This design is a 117-residue nanobody, modelled against an acylphosphatase from Pseudomonadota.

Target: MIARRYRVSGRVQGVSFRAWLQDEARHAGLAGWCRNRLDGSVETVLCGGEGDVAAMAARLQQGPSHAKVEQVEDLGETDLVDGDFEIRPTG

Starting nanobody: QVQLVESGGGLVQSGDSLRLSCTASGRISGAIELGWYRQAPGKRRELVADILITGIKDYADSVKGRFTISRDNTKDTVYLQMNSLKPEDTAVYYCNAGYLGSEPEYWGKGTQVTVSS

Structure prediction before any mutation:
Amino acid sequence: MIARRYRVSGRVQGVSFRAWLQDEARHAGLAGWCRNRLDGSVETVLCGGEGDVAAMAARLQQGPSHAKVEQVEDLGETDLVDGDFEIRPTG
Amino acid sequence: QVQLVESGGGLVQSGDSLRLSCTASGRISGAIELGWYRQAPGKRRELVADILITGIKDYADSVKGRFTISRDNTKDTVYLQMNSLKPEDTAVYYCNAGYLGSEPEYWGKGTQVTVSS
């Protein structure tokens, strides 16, 4: 059980990225959250089994069909998150 | 403190349109994000659409092309125009507003939308 934080840069806002990520994470049984950042990026915490987190992190590189992901930054481990995968307020 | 009140829900037929309104008791011009979420019975709450302070609008894939979010800062109101409604759009729709700082986000009490086939 791990939690890792990522920053996704590129054309990732206004392209259904957060909704896509919430759906993918829920299907994979991951907890965590994602949000838009004011700098134009999407920030996410993926929490679950190490292999499931790694697989979802790899999917961030593609994103939904209308996104253009330019960088996925691994910001390291963070506190575990229990419950659902949620969309949090932009900040 | 900001109170959000949704209106415009109701019972409609498949293919119909509805316009939801969400009026804030306070200023929405400072909100960094305004949005609509929905929750169907037995399901988890999901994002439907939101609009950033920058003007960027975003939609769930399931509603893209059918729903339009907009805001009117002079009326402190955010709208969701819902066209070509389907039975799977049946849910309670919640308005949401986010501001910078340590304050929690604000939620309305919700308005029921029911689409019969």

Residues are numbered sequentially along each chain, not by an antibody scheme. The nanobody's CDR2 lies along the target's G14–S16 loop and reaches the helix residue R18. CDR1 and CDR3 meet the target's tail at T90 and P89, while the framework touches the target's S16, R26, D84 and I87.

Every structure and outcome here is a computer prediction, and none comes from an experiment. Each variant is made from the running best and compared with it. Mutations are always in the nanobody.

Does L52N make this a better binder? L52, in CDR2, rests against the target's T90.

Result: No, it is predicted to be worse. The model cannot place the variant reliably, perhaps because polar asparagine is a poor substitute for a greasy contact.

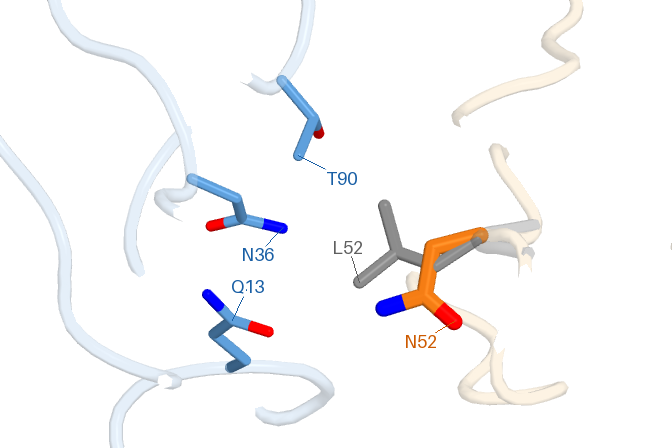
L52N near the target's Q13, N36 and T90, with the old side chain in gray, the new one in orange and the target in blue. Each close-up shows one of several predicted models, with close polar atoms joined by dashes; the description keeps to bonds found in a majority of the models.

Is binding preserved, improved or reduced by E33G? E33, in CDR1, lies against the target's T90 and hydrogen-bonds to it, backbone included.

Result: Predicted binding is greatly reduced, and the pose becomes uncertain. Glycine has no side chain to make those bonds, and may also loosen the loop.

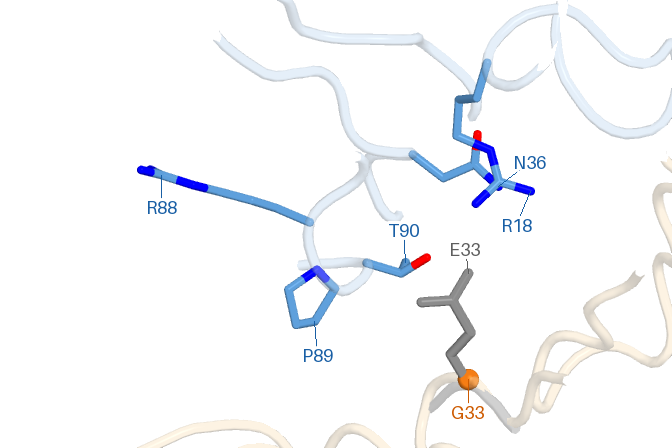
E33G laid onto the earlier pose, near the target's R88, P89 and T90.

How does I32V/E105F alter recognition? I32, in CDR1, touches the target's T90, and E105, in CDR3, touches its P89.

Result: Predicted recognition improves greatly, and this becomes the running best. V32 keeps its contact, while F105 lies against both R88 and P89 of the target. An aromatic ring suits proline and the long arginine side chain, though the two mutations share the credit.

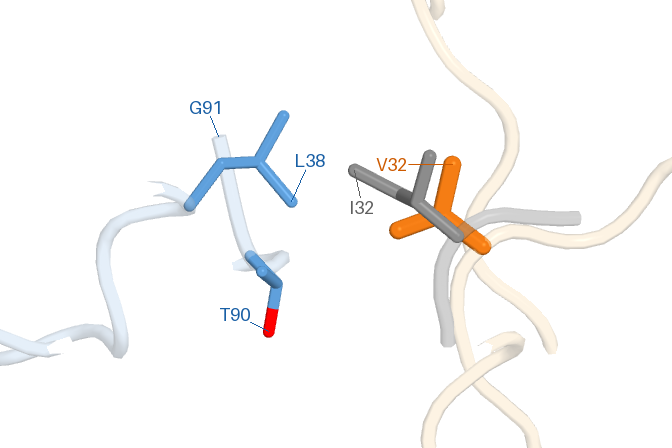
I32V beside the target's L38, T90 and G91.

Does F105L make a better binder? It replaces the ring that covers the target's R88 and P89.

Result: No, a far worse one in the model. L105 still reaches the target's P89 but loses R88, suggesting that being hydrophobic is not enough here.

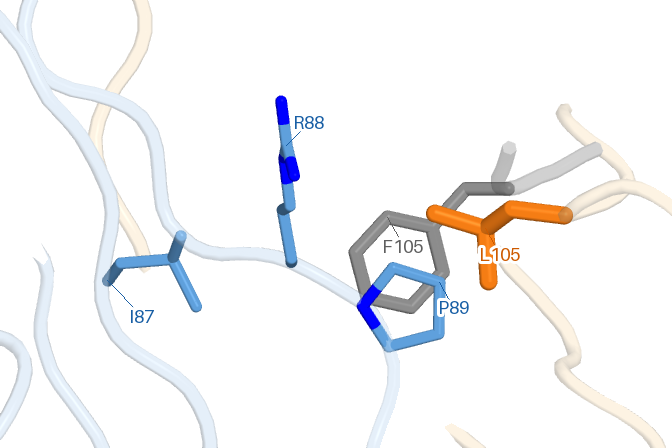
F105L beside the target's I87, R88 and P89.

What happens to binding with E103D/F105Q? In CDR3, E103 only grazes the target's P89, while F105 sits against R88 and P89.

Result: Predicted binding drops sharply, with no dependable pose. Trading the ring for a polar amide is the likelier cause, but E103D may contribute.

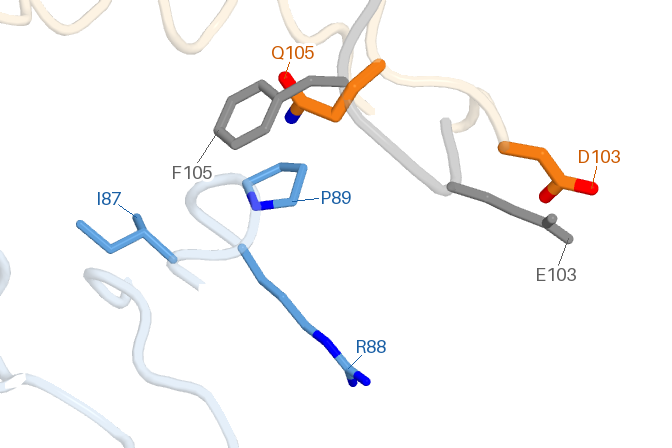
E103D/F105Q laid onto the earlier pose, near the target's I87, R88 and P89.

How does F105P affect recognition? Proline replaces the phenylalanine beside the target's R88 and P89.

Result: Recognition is predicted to be much worse, and the model settles on no clear arrangement. Proline probably lacks the reach, and it also constrains the CDR3 backbone.

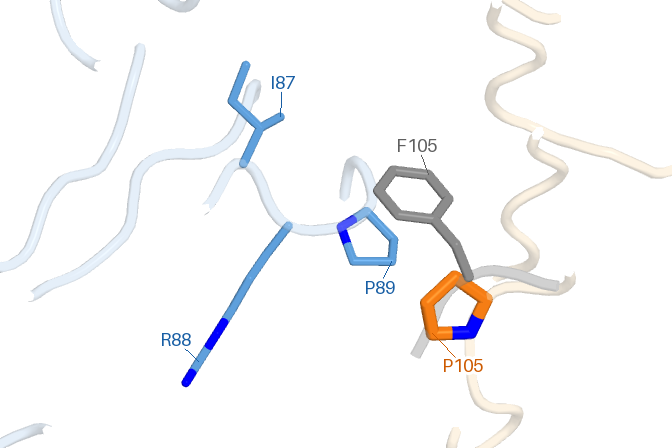
F105P laid onto the earlier pose, near the target's I87, R88 and P89.

Does F105G give a better binder? It removes the side chain facing the target's R88 and P89 altogether.

Result: No, the prediction is far worse, with an unreliable pose. Losing the ring's packing surface is the simplest explanation.

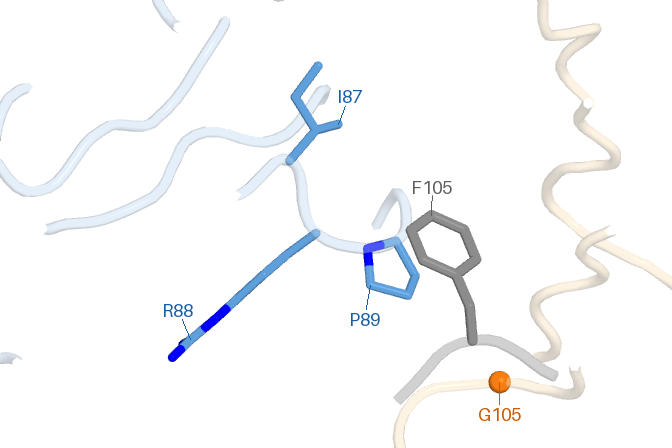
F105G near the target's I87, R88 and P89.

Is binding preserved, improved or reduced by D50W/D58Y? Both CDR2 aspartates form salt bridges with the target's R18. D58 also touches the target's G14 and hydrogen-bonds to the backbone of V15 and S16.

Result: Computed binding is greatly reduced, and the variant cannot be placed with confidence. Bulky, neutral rings probably suit this charged spot poorly, though their separate effects are unknown.

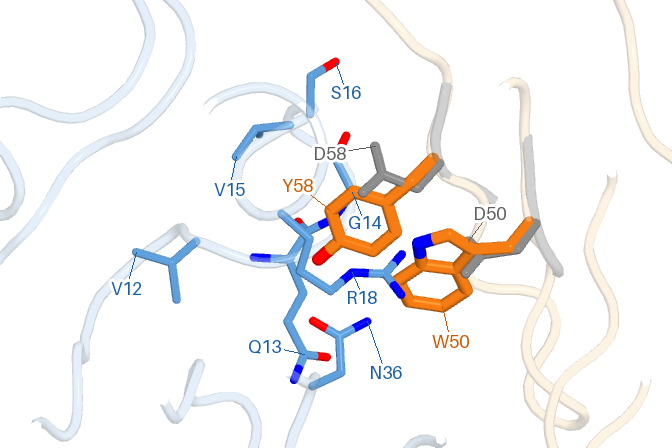
D50W/D58Y laid onto the earlier pose, near the target's G14, V15, S16 and R18.

How does I56H alter recognition? I56, in CDR2, brushes the target's Q13 and G14.

Result: Modelled recognition worsens greatly. H56 still brushes the target's Q13, and so small a change in contacts does not explain the drop.

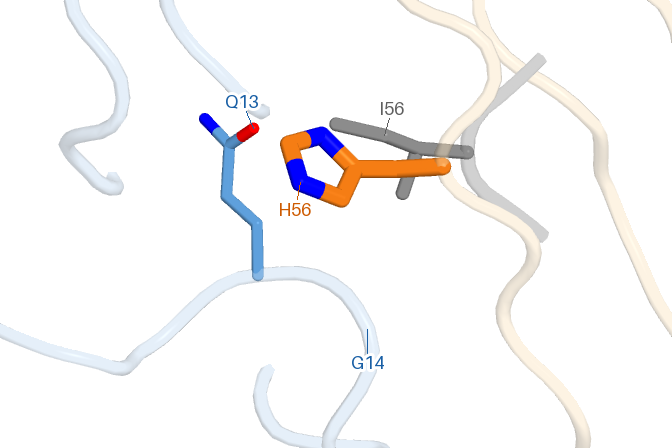
I56H beside the target's Q13 and G14.

Does D58N make a better binder? D58 holds the backbone of the target's G14–S16 loop and pairs with R18.

Result: No, a far worse one is predicted, with no trustworthy pose. Asparagine is nearly the same shape but neutral, so the charge appears to matter. A carboxylate can both pair with arginine and accept hydrogen bonds from backbone NH groups.

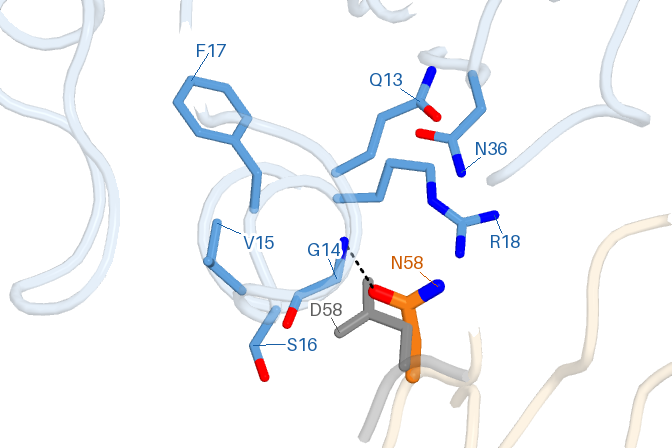
D58N near the target's G14, V15, S16 and R18.

What does E33S do to binding? In the running best, E33 touches the target's P89 and T90 and hydrogen-bonds to T90.

Result: Predicted binding is much reduced. S33 still touches the target's T90 and bonds to its backbone, but loses the other bond to T90 and the P89 contact. Elsewhere, the nanobody gains contacts with the target's N36, L38 and I87, while D58 and Y59 lose bonds to the target's V15 and S16, respectively. The shorter side chain may let the whole interface shift.

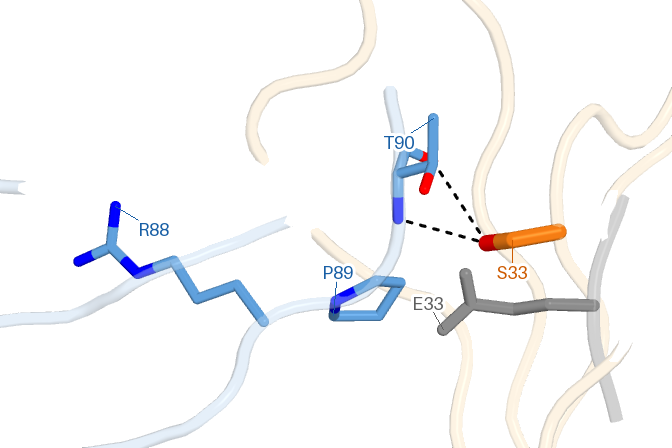
E33S beside the target's R88, P89 and T90.

How does Y59G change recognition? Y59, in CDR2, hydrogen-bonds to the target's S16 through its own backbone.

Result: Predicted recognition improves, giving a new running best. G59 keeps that bond, which needs no side chain. The nanobody's D58 gains a bond to the backbone of the target's G14, although its K64 lets go of the target's S16. Glycine's flexibility may help D58 settle.

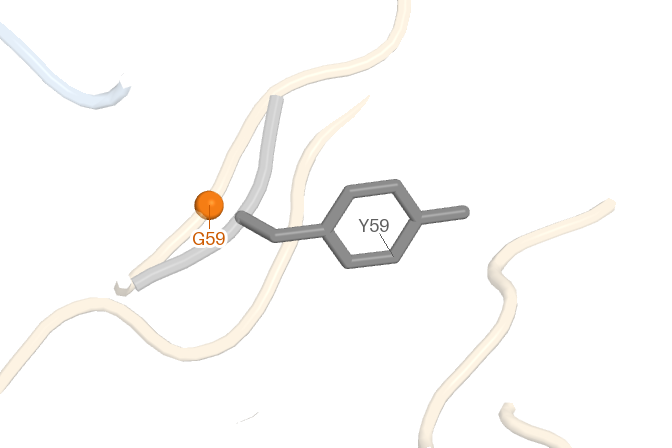
Y59G, with no target residue close enough to be drawn.

Does D50T make a better binder? D50 forms a salt bridge with the target's R18.

Result: No, it is about the same in the model, so it is not kept. T50 hydrogen-bonds to the target's R18, and the nanobody's E33 picks up a salt bridge to that arginine while leaving P89. This rearrangement may compensate for the lost charge.

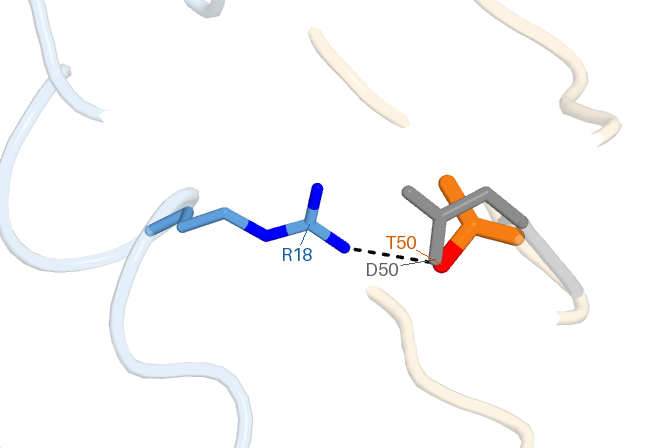
D50T beside the target's R18.

Is binding preserved, improved or reduced by D50G/F105L? D50 pairs with the target's R18, and F105 covers its R88 and P89.

Result: Predicted binding falls steeply, and the pose is in doubt. F105L was already costly alone, so this says little about D50G.

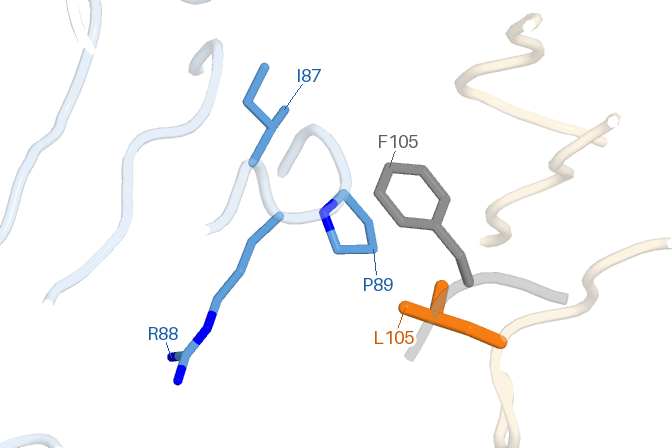
F105L laid onto the earlier pose, near the target's I87, R88 and P89.

How does K57I alter recognition? K57, in CDR2, makes only glancing contact with the target's G14.

Result: Modelled recognition improves, and this becomes the running best. I57 is just as peripheral, but its neighbour I56 now rests against the target's Q13. The benefit may be indirect, with a beta-branched residue steadying this stretch of CDR2.

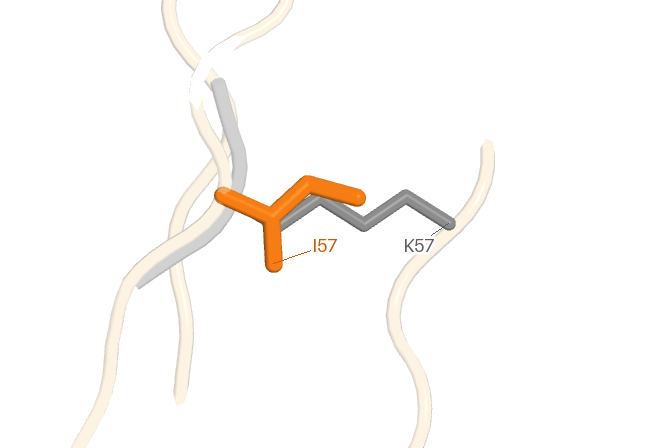
K57I, with no target residue near enough to be drawn.

Does L52I/F105H give a better binder? L52 touches the target's T90, and F105 its R88 and P89.

Result: No, it is predicted to be far worse. I52 keeps its contact, but H105 loses the target's R88 and the nanobody's V32 loses the target's T90. The smaller, more polar ring echoes F105L, though L52I may share the blame.

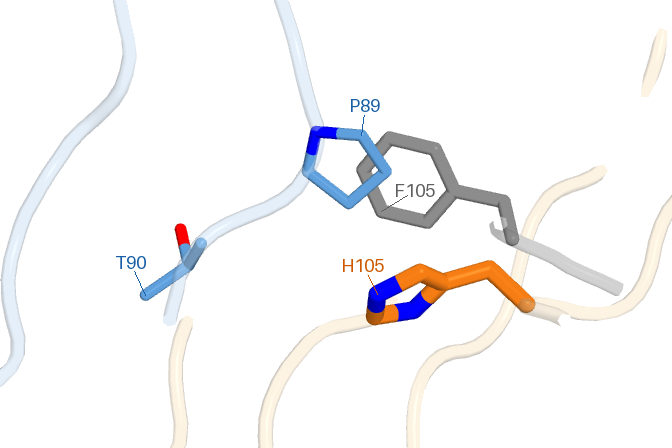
F105H beside the target's P89 and T90, with the old binder laid onto the new pose.

What happens to binding with E103T? E103 skims the target's R88 and P89.

Result: Predicted binding is about unchanged, and the running best stays. T103 skims only the target's P89, suggesting that this edge position has little need for a charge.

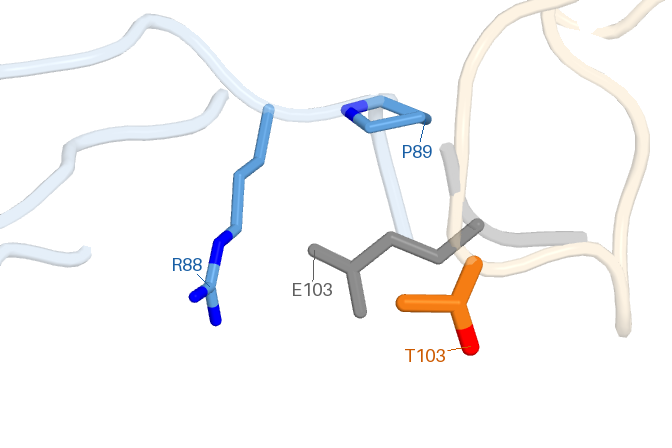
E103T near the target's R88 and P89.

How does D58E affect recognition? D58 now bonds to the backbone of the target's G14, V15 and S16, and pairs with R18.

Result: Predicted recognition worsens greatly. E58 keeps the salt bridge and the bonds to the target's G14 and S16, but swaps V15 for F17 and presses against S16. The nanobody's L52 also loses the target's T90. The extra methylene probably pushes the partners out of register, so length seems to matter as well as charge.

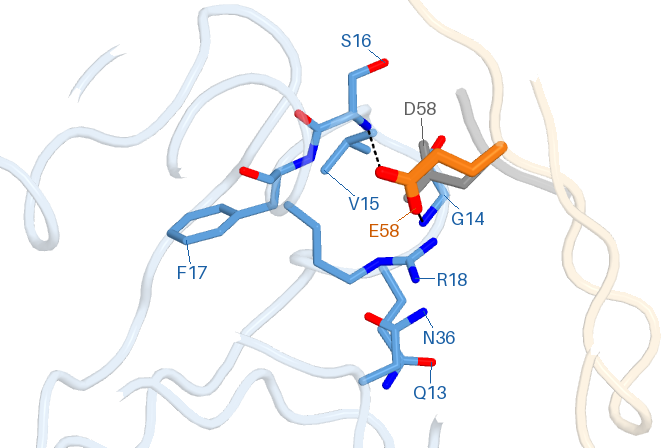
D58E beside the target's G14, V15, S16, F17 and R18.

The best design overall carries I32V/K57I/Y59G/E105F. It is predicted to be far better than the start, and its interface is modelled with confidence.

Final nanobody: QVQLVESGGGLVQSGDSLRLSCTASGRISGAVELGWYRQAPGKRRELVADILITGIIDGADSVKGRFTISRDNTKDTVYLQMNSLKPEDTAVYYCNAGYLGSEPFYWGKGTQVTVSS

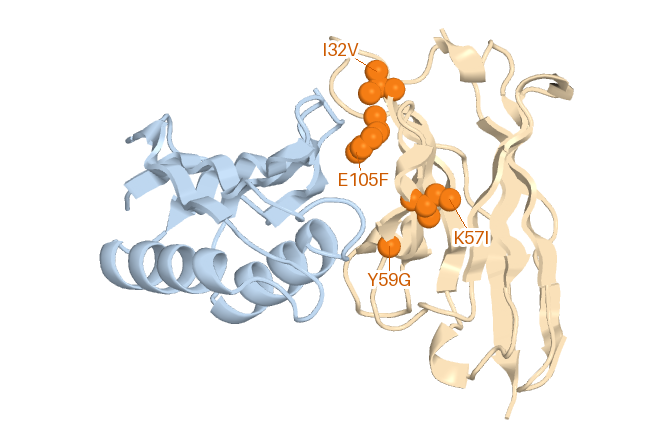
The final complex, with the target in pale blue, the nanobody in pale orange and the side chains that differ from the start as orange spheres.

The predictions favor a nanobody that holds two parts of this target. At the target's G14–S16 loop and R18, they favor aspartate at nanobody position 58, with neither its charge nor its length altered. Position 50 can offer that arginine either aspartate or threonine. Nearby, isoleucine at 56 and 57 and glycine at 59 are preferred.

At the target's R88–T90 tail, they favor phenylalanine at nanobody position 105 to span arginine and proline, glutamate at 33 to hydrogen-bond to threonine, and hydrophobic support from V32 and L52. Position 103 tolerates threonine. The framework contacts, including R44 with the target's D84 and L47 with its I87, persist but were never varied.

The changes to avoid, on these predictions, are a smaller or more polar residue at 105, a shorter one at 33, asparagine at 52, histidine at 56, and bulky rings at 50 and 58 together.